# Varying a nanobody against 4a-hydroxytetrahydrobiopterin dehydratase

Target, 4a-hydroxytetrahydrobiopterin dehydratase from unclassified Flavobacteriaceae: MEPLKRKYSFSSFEEAIVFIDQVAPIFSRENHHPQITNFYNTVEFVYFTTSANNTVTELDHKIANEVESSYKTLIRQS

Starting nanobody: QVQLQESGGGLVQSGGSLRLSCAASRNIASMISIGWYRQAPGNQRELVASILSDGRTLYVDSVKGRFTISRDIAENTVYLQMNSLNPEDTAVYYCKGIEISKGGFQQYWGKGTQVTVSS

Here is the predicted structure of the unmutated complex.
Amino acid sequence: MEPLKRKYSFSSFEEAIVFIDQVAPIFSRENHHPQITNFYNTVEFVYFTTSANNTVTELDHKIANEVESSYKTLIRQS
Amino acid sequence: QVQLQESGGGLVQSGGSLRLSCAASRNIASMISIGWYRQAPGNQRELVASILSDGRTLYVDSVKGRFTISRDIAENTVYLQMNSLNPEDTAVYYCKGIEISKGGFQQYWGKGTQVTVSS
Repeated sequence: MEPLKRKYSFSSFEEAIVFIDQVAPIFSRENHHPQITNFYNTVEFVYFTTSANNTVTELDHKIANEVESSYKTLIRQS
Repeated sequence: QVQLQESGGGLVQSGGSLRLSCAASRNIASMISIGWYRQAPGNQRELVASILSDGRTLYVDSVKGRFTISRDIAENTVYLQMNSLNPEDTAVYYCKGIEISKGGFQQYWGKGTQVTVSS
């Protein structure tokens, strides 16, 4: 089974945390939560559906795409 | 733990400007971030702009160049200068703060202030 993974890099820990906070409502709305790993200035999301034997479902793709769109709209300034 | 109070909302014509303020009950410089979210009817709350603990700013692309976030650490206040407003900016604007403490992060929301942009 191949999970769907997305990794994002930021200029700081604080930016990484703001991004997680920005996208967290998507997971709550769908009642469907990826594994989220923050290490310093990076965030990795791993999407899969436990009720479907840990496979990747259409809901996983939908949520992953919304997170990606949120990342692309974030304009970072120093 | 932290109280946030917004002010400055109102009705404005398209092309106009408003300045929102968010007063915090304690030190904003130690927060991971403090900033502005908005919610239009039928939508979820979305990030507008945020100021990080190190003073760096973040904006969503739909407001970049029109909105400016700033802070006054001595007054524990964050501002959002909104220029070139258009009807799509109509929403309730919420101040939100984030800080990290033992075992996770904490979120604080203001009550919201209505911004209405007429054509």

The site comprised a helical face of the target, from F13 to R29, and a C-terminal segment that included the strand L74–R76 and the adjoining Q77. The nanobody's CDR1 lay against target E14 and I17, its CDR3 met D21, and its CDR2 ran alongside the C-terminal segment. Framework residues reached D21, Q22, R29, T73 and I75.

All structures and binding outcomes were computed, and none was measured. Numbering is sequential along each chain, with no antibody scheme applied. Replacements were always in the nanobody, and each variant was compared with the working design, the best one so far.

## 1. R56Y/T57V/K96H/I98Y

These replacements, two in CDR2 and two in CDR3, were predicted to impair binding. Before them, R56 hydrogen-bonded to target S11 and T57 to Q77, while K96 formed a salt bridge with target D21 and I98 rested against it. The variant could not be placed reliably. Mostly neutral histidine would substitute poorly for lysine beside an aspartate, but no single cause was isolated.

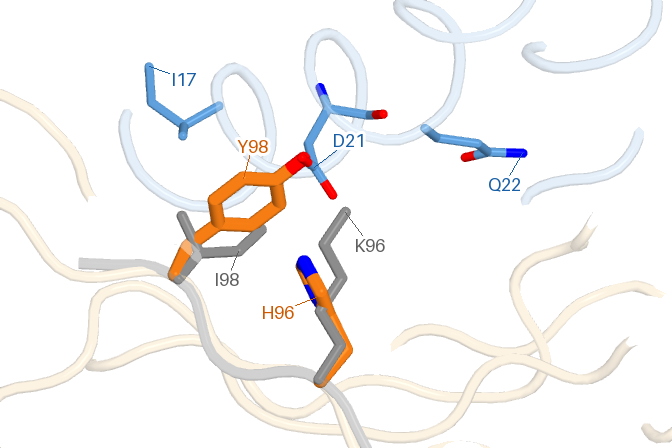
I98Y and K96H laid onto the earlier pose near target I17, D21 and Q22, with old side chains gray, new ones orange and target residues blue. In every panel, a dashed line is a polar contact in that particular model; a bond that most other predictions lack is treated as absent in the text.

## 2. I32F

Predicted binding was weaker with I32F in CDR1. The isoleucine had nestled against target E14 and I17, whereas phenylalanine gave no dependable complex. A rigid ring may have been too bulky for this spot on the helix.

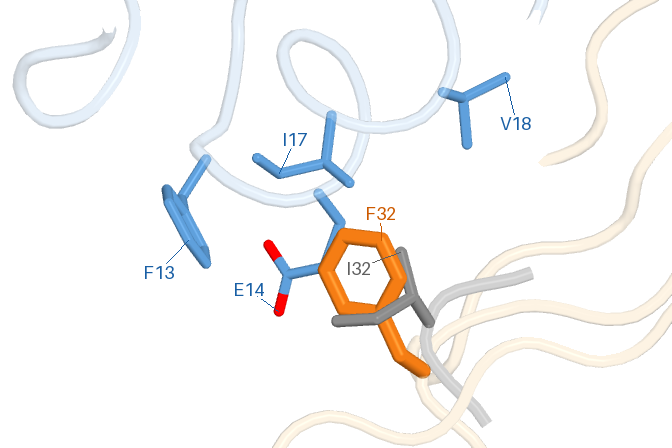
I32F beside target F13, E14, I17 and V18.

## 3. R56S

R56S in CDR2 was predicted to be helpful. Serine exchanged the hydrogen bond to target S11 for one to R76 and stayed against S78, while neighboring T57 gained a bond to the Q77 backbone. Removing a long, positive side chain near target R76 plausibly let the loop settle. S56 became part of the working design.

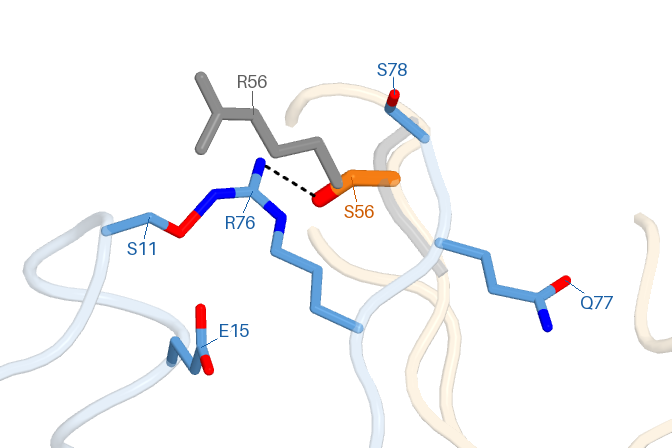
R56S with target S11, E15, R76, Q77 and S78.

## 4. S33L/S56Y/T57Y/I98R

This set, spanning all three CDRs, was predicted to be very harmful. S33 had grazed target V18, S56 and T57 had bonded to R76 and Q77, and I98 had leaned on D21. No trustworthy pose emerged. Every replacement added bulk, so crowding was a possible cause.

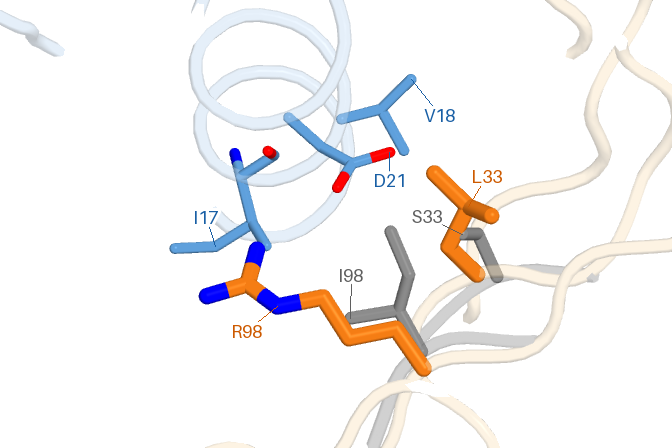
I98R and S33L laid onto the earlier pose near target I17, V18 and D21.

## 5. T57G/Y59V

Predicted binding was much stronger with T57G/Y59V in CDR2. Both positions kept their backbone pairing, 57 with target Q77 and 59 with I75, and valine still lay against Q77. Glycine gave up threonine's additional bond, but the backbone of framework I69 gained one to Q77. Smaller side chains may have made room for Q77 to reach the framework. Both replacements were carried forward.

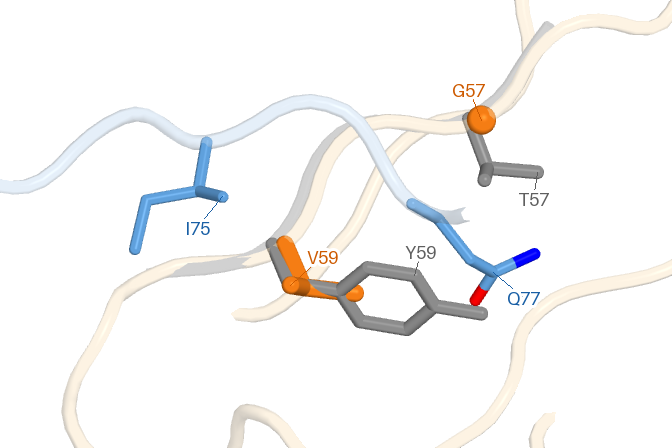
Y59V and T57G alongside target I75 and Q77.

## 6. K96R

K96R in CDR3 was predicted to impair binding. Arginine preserved the salt bridge to target D21 but lost lysine's close packing there. Elsewhere, framework Q44 lost its hydrogen bonds to target P25 and R29, and L58 left V18. In this background, the larger charged group may have shifted the nanobody along the helix.

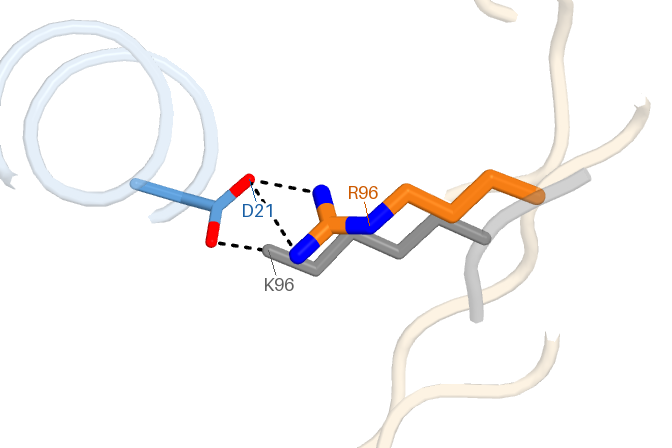
K96R facing target D21.

## 7. I32L/S56K/V59Y/Q107S

Together, these CDR replacements were predicted to be strongly harmful. L32 kept target E14 and I17 and added F13, while S107 lost a faint contact with D21. K56 pressed against target R76, bringing like charges together. Y59 retained the strand pairing, but the I69 bond to target Q77 disappeared. Repulsion and that lost bond were both plausible contributors.

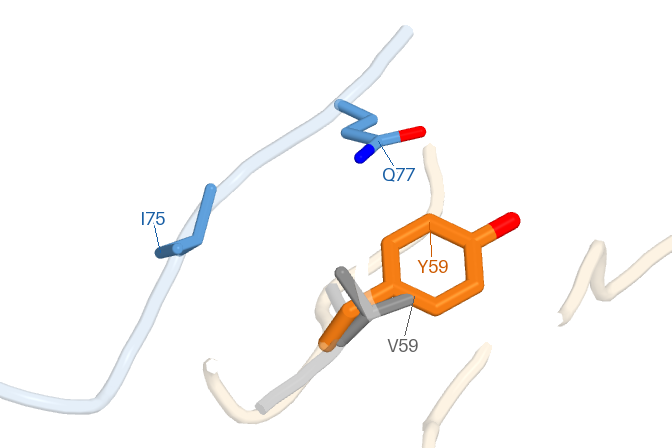
V59Y next to target I75 and Q77.

## 8. L52D/G57S/L58H/V59N

This polar rewrite of CDR2 was predicted to impair binding severely. L52 had covered target E14 and E15, L58 had sat among E15, V18, L74 and R76, and positions 57 and 59 had paired with the target backbone. The modelled placement became uncertain. Aspartate beside two glutamates, and the loss of nonpolar cover for V18 and L74, could each have been costly.

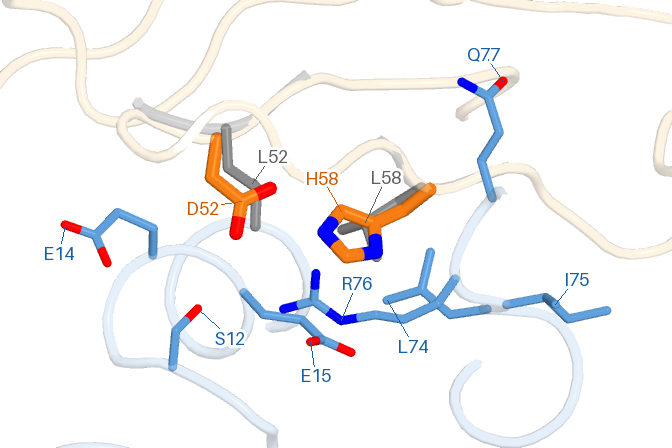
L58H and L52D laid onto the earlier pose among target S12, E14, E15 and L74–Q77.

## 9. S33T/L52S/L58F/Q107L

Predicted binding was far weaker with these replacements across the CDRs, and no reliable arrangement was found. S33 and Q107 had only brushed target V18 and D21, so suspicion fell on the leucines. Serine at 52 may have been too short to cover target E14 and E15, and phenylalanine at 58 too large for the space between helix and strand.

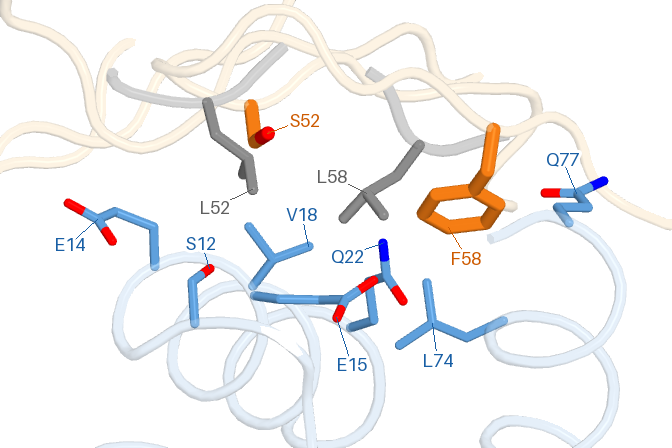
L58F and L52S near target S12, E14, E15, V18, Q22, L74 and Q77.

## 10. I32V/L52F/L58I/V59E

These CDR1 and CDR2 replacements were predicted to be very harmful. They reshaped the side chains lying against target E14, E15, I17 and V18 and put a charge beside Q77. The resulting pose was too uncertain to interpret. Keeping positions 32, 52 and 58 hydrophobic was not enough, although E59 could also have been responsible.

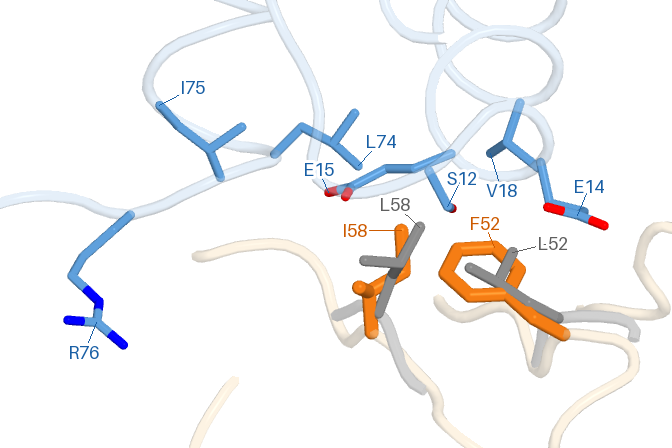
L58I and L52F with target S12, E14, E15, V18 and L74–R76.

## 11. S33T/L52I/L58I/I98L

Though chemically conservative, these CDR replacements were predicted to impair binding greatly. T33 sat more firmly on target V18, and S53 gained contact with E14. However, I52 lost target E15, I58 lost R76, and L98 left D21 and only skimmed I17. Q44 also lost its bond to the target P25 backbone. Since leucine and isoleucine differ only in branching, the losses suggested that side-chain shape mattered here.

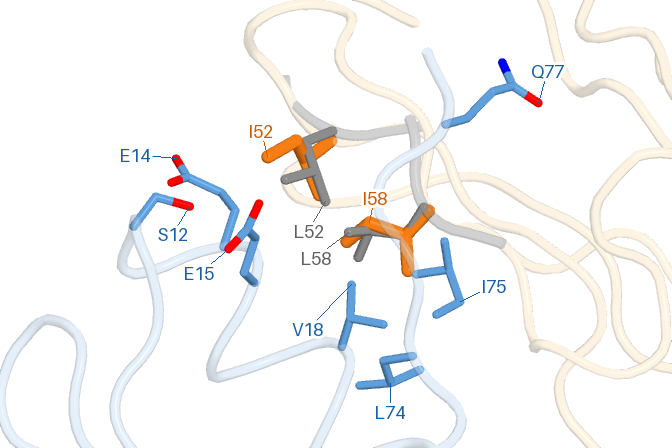
L58I and L52I among target S12, E14, E15, V18, L74, I75 and Q77.

## 12. I32R/S50D/S56Q/G57D

Predicted binding was much weaker with this set in CDR1 and CDR2. I32 had lain against target E14 and I17, S50 and S56 had lightly met V18 and R76, and G57 had paired with Q77. The variant found no convincing position. Placing charges beside nonpolar I17 and V18 may have cost hydration without enough in return.

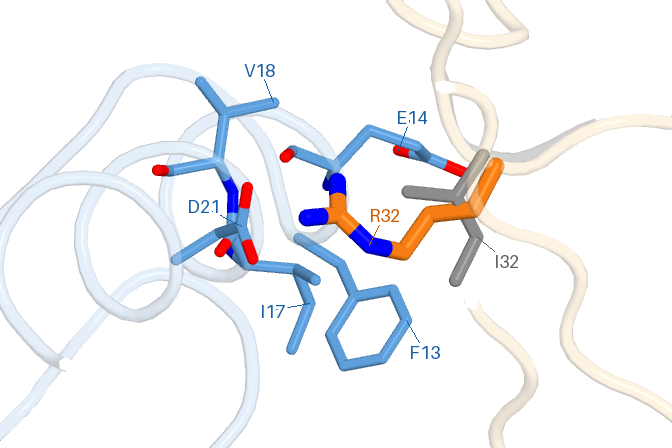
I32R laid onto the earlier pose near target F13, E14, I17, V18 and D21.

## 13. V59Y

Restoring the original CDR2 tyrosine on its own was predicted to be very harmful. Y59 still paired with target I75 and touched Q77, and nanobody D54 even gained a salt bridge to target R76. Yet the I69 bond to Q77 vanished, as in variant 7. This isolated the value of valine over tyrosine when G57 was present, and suggested that the ring obstructed Q77's approach to the framework.

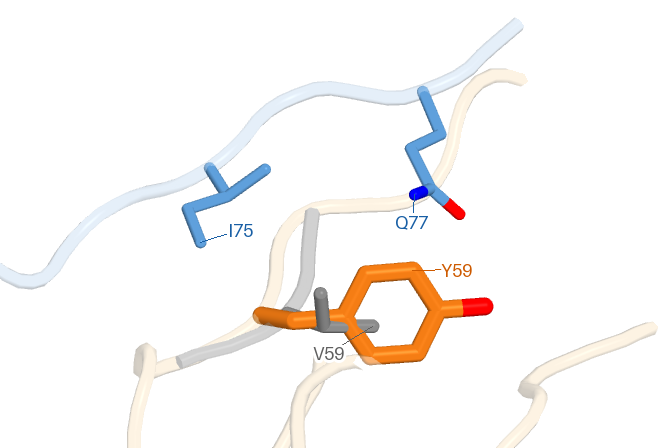
V59Y beside target I75 and Q77.

## 14. S33A/K96R/G103E/F105I

This combination, one replacement in CDR1 and three in CDR3, was predicted to improve binding. A33 remained in light contact with target V18, and R96 kept the D21 salt bridge. E103 had no lasting target contact, and I105 touched I17 less than phenylalanine had. Framework Y37 gained a hydrogen bond to the target Q22 backbone.

Since K96R alone had been predicted to be harmful, its effect apparently depended on the accompanying replacements. The contacts did not reveal which deserved credit. All four entered the working design.

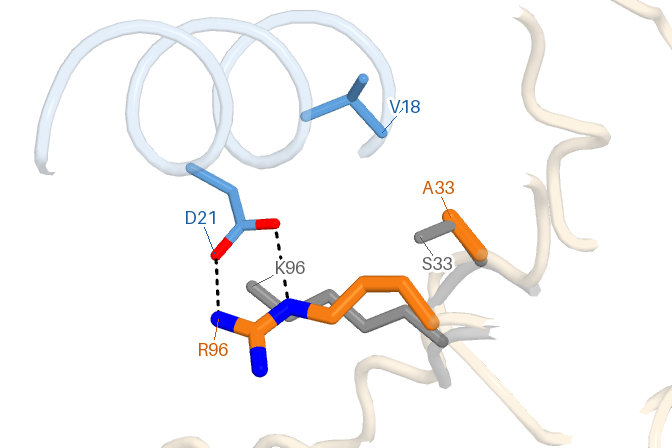
K96R and S33A with target V18 and D21.

## 15. I32L/S56K

This CDR1 and CDR2 pair was predicted to be harmful. Leucine preserved the contacts with target E14 and I17, though I98 lost I17. S56 had by now no persistent target contact, and lysine again set a positive charge near target R76. Repulsion would fit variants 3 and 7, but a share for I32L could not be excluded.

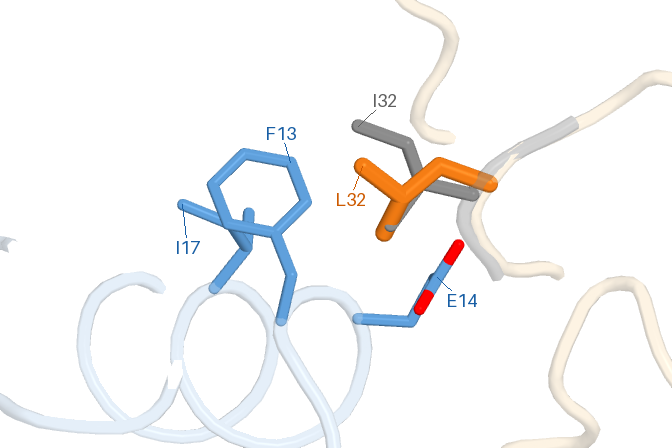
I32L against target F13, E14 and I17.

## 16. S53R/G57R/L58E/V59A

These CDR2 replacements were predicted to impair binding sharply, and no credible complex resulted. S53 had just reached target E14, while positions 57–59 had held the C-terminal segment. Glutamate at 58 would face acidic target E15 and nonpolar V18 and L74, and arginine at 57 would add bulk and positive charge near R76. Either could have disrupted the fit.

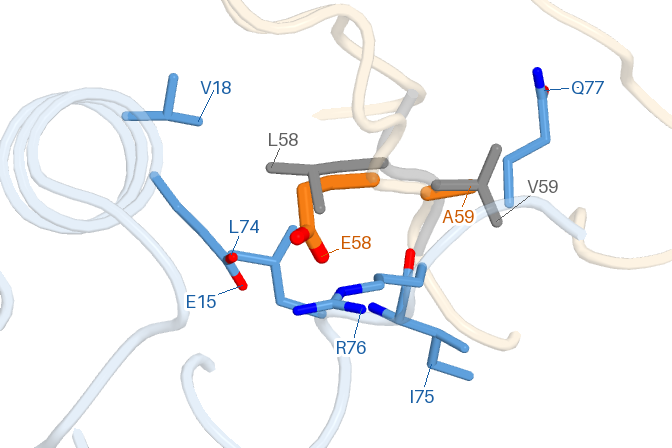
L58E and V59A laid onto the earlier pose near target E15, V18 and L74–Q77.

## 17. I32D/G57T/V59Y/I98L

Predicted binding was far weaker with these replacements in all three CDRs, and the pose was unreliable. G57T/V59Y undid variant 5 beside target I75 and Q77. I32D put an acid where isoleucine had met target E14 and I17, and I98L reshaped the contact with I17 and D21. V59Y was already suspect, but the individual costs could not be separated.

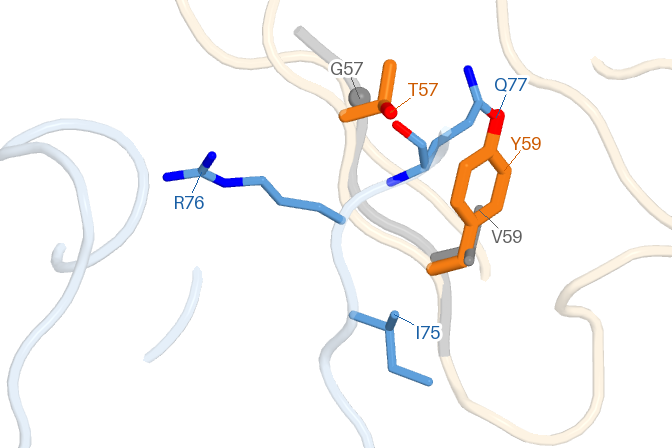
V59Y and G57T laid onto the earlier pose beside target I75, R76 and Q77.

## 18. A29S

A29S in CDR1 was predicted to be harmless, leaving binding about the same. Neither alanine nor serine held a contact with the target, so the added hydroxyl presumably had little to act on. The working design kept A29.

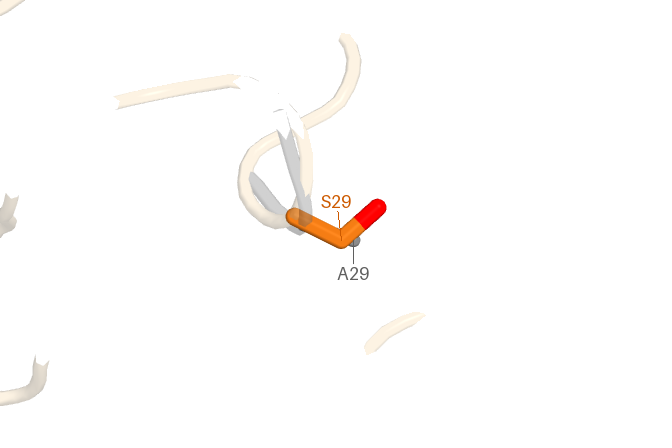
A29S, with no target residue close enough to be drawn.

## The final design and what the target favored

The best design was variant 14, which carried S33A/R56S/T57G/Y59V/K96R/G103E/F105I. Its predicted binding was much stronger than that of the starting nanobody, and its interface was modelled with confidence.

Final nanobody: QVQLQESGGGLVQSGGSLRLSCAASRNIASMIAIGWYRQAPGNQRELVASILSDGSGLVVDSVKGRFTISRDIAENTVYLQMNSLNPEDTAVYYCRGIEISKEGIQQYWGKGTQVTVSS

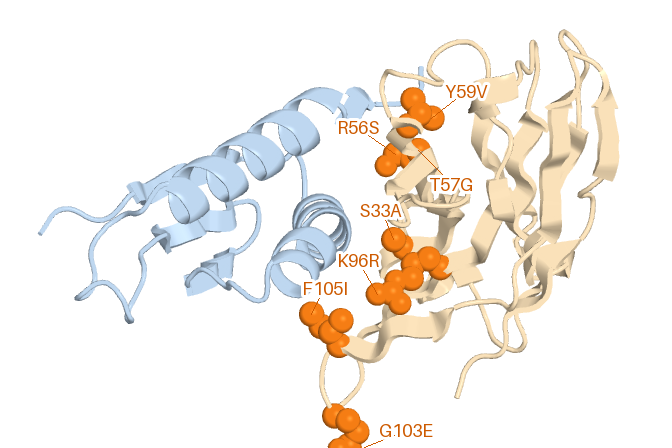
The final complex, with the target pale blue, the nanobody pale orange and side chains that differ from the start shown as orange spheres.

Along the target's C-terminal segment, the predictions favored backbone pairing of nanobody G57, V59 and D61 with target Q77, I75 and T73, plus a bond from the I69 backbone to Q77. The clearest side-chain preferences were valine over tyrosine at 59 and serine over arginine at 56. Glycine at 57 was never tested alone.

On the helix, the predictions favored aliphatic side chains: nanobody I32 against target E14 and I17, L52 against E14 and E15, I98 against I17 and D21, and L58 spanning helix and strand. Target D21 was met by a positive residue at 96, with arginine favored only alongside the other replacements of variant 14. Framework Y37, Q44 and L47, never varied, held the stretch from target D21 to R29.

The predictions argued against an aromatic ring at 32 or 59 and a positive charge at 56. On evidence from combined replacements only, they also discouraged adding charge to the aliphatic contacts or changing the shape of the leucines at 52 and 58.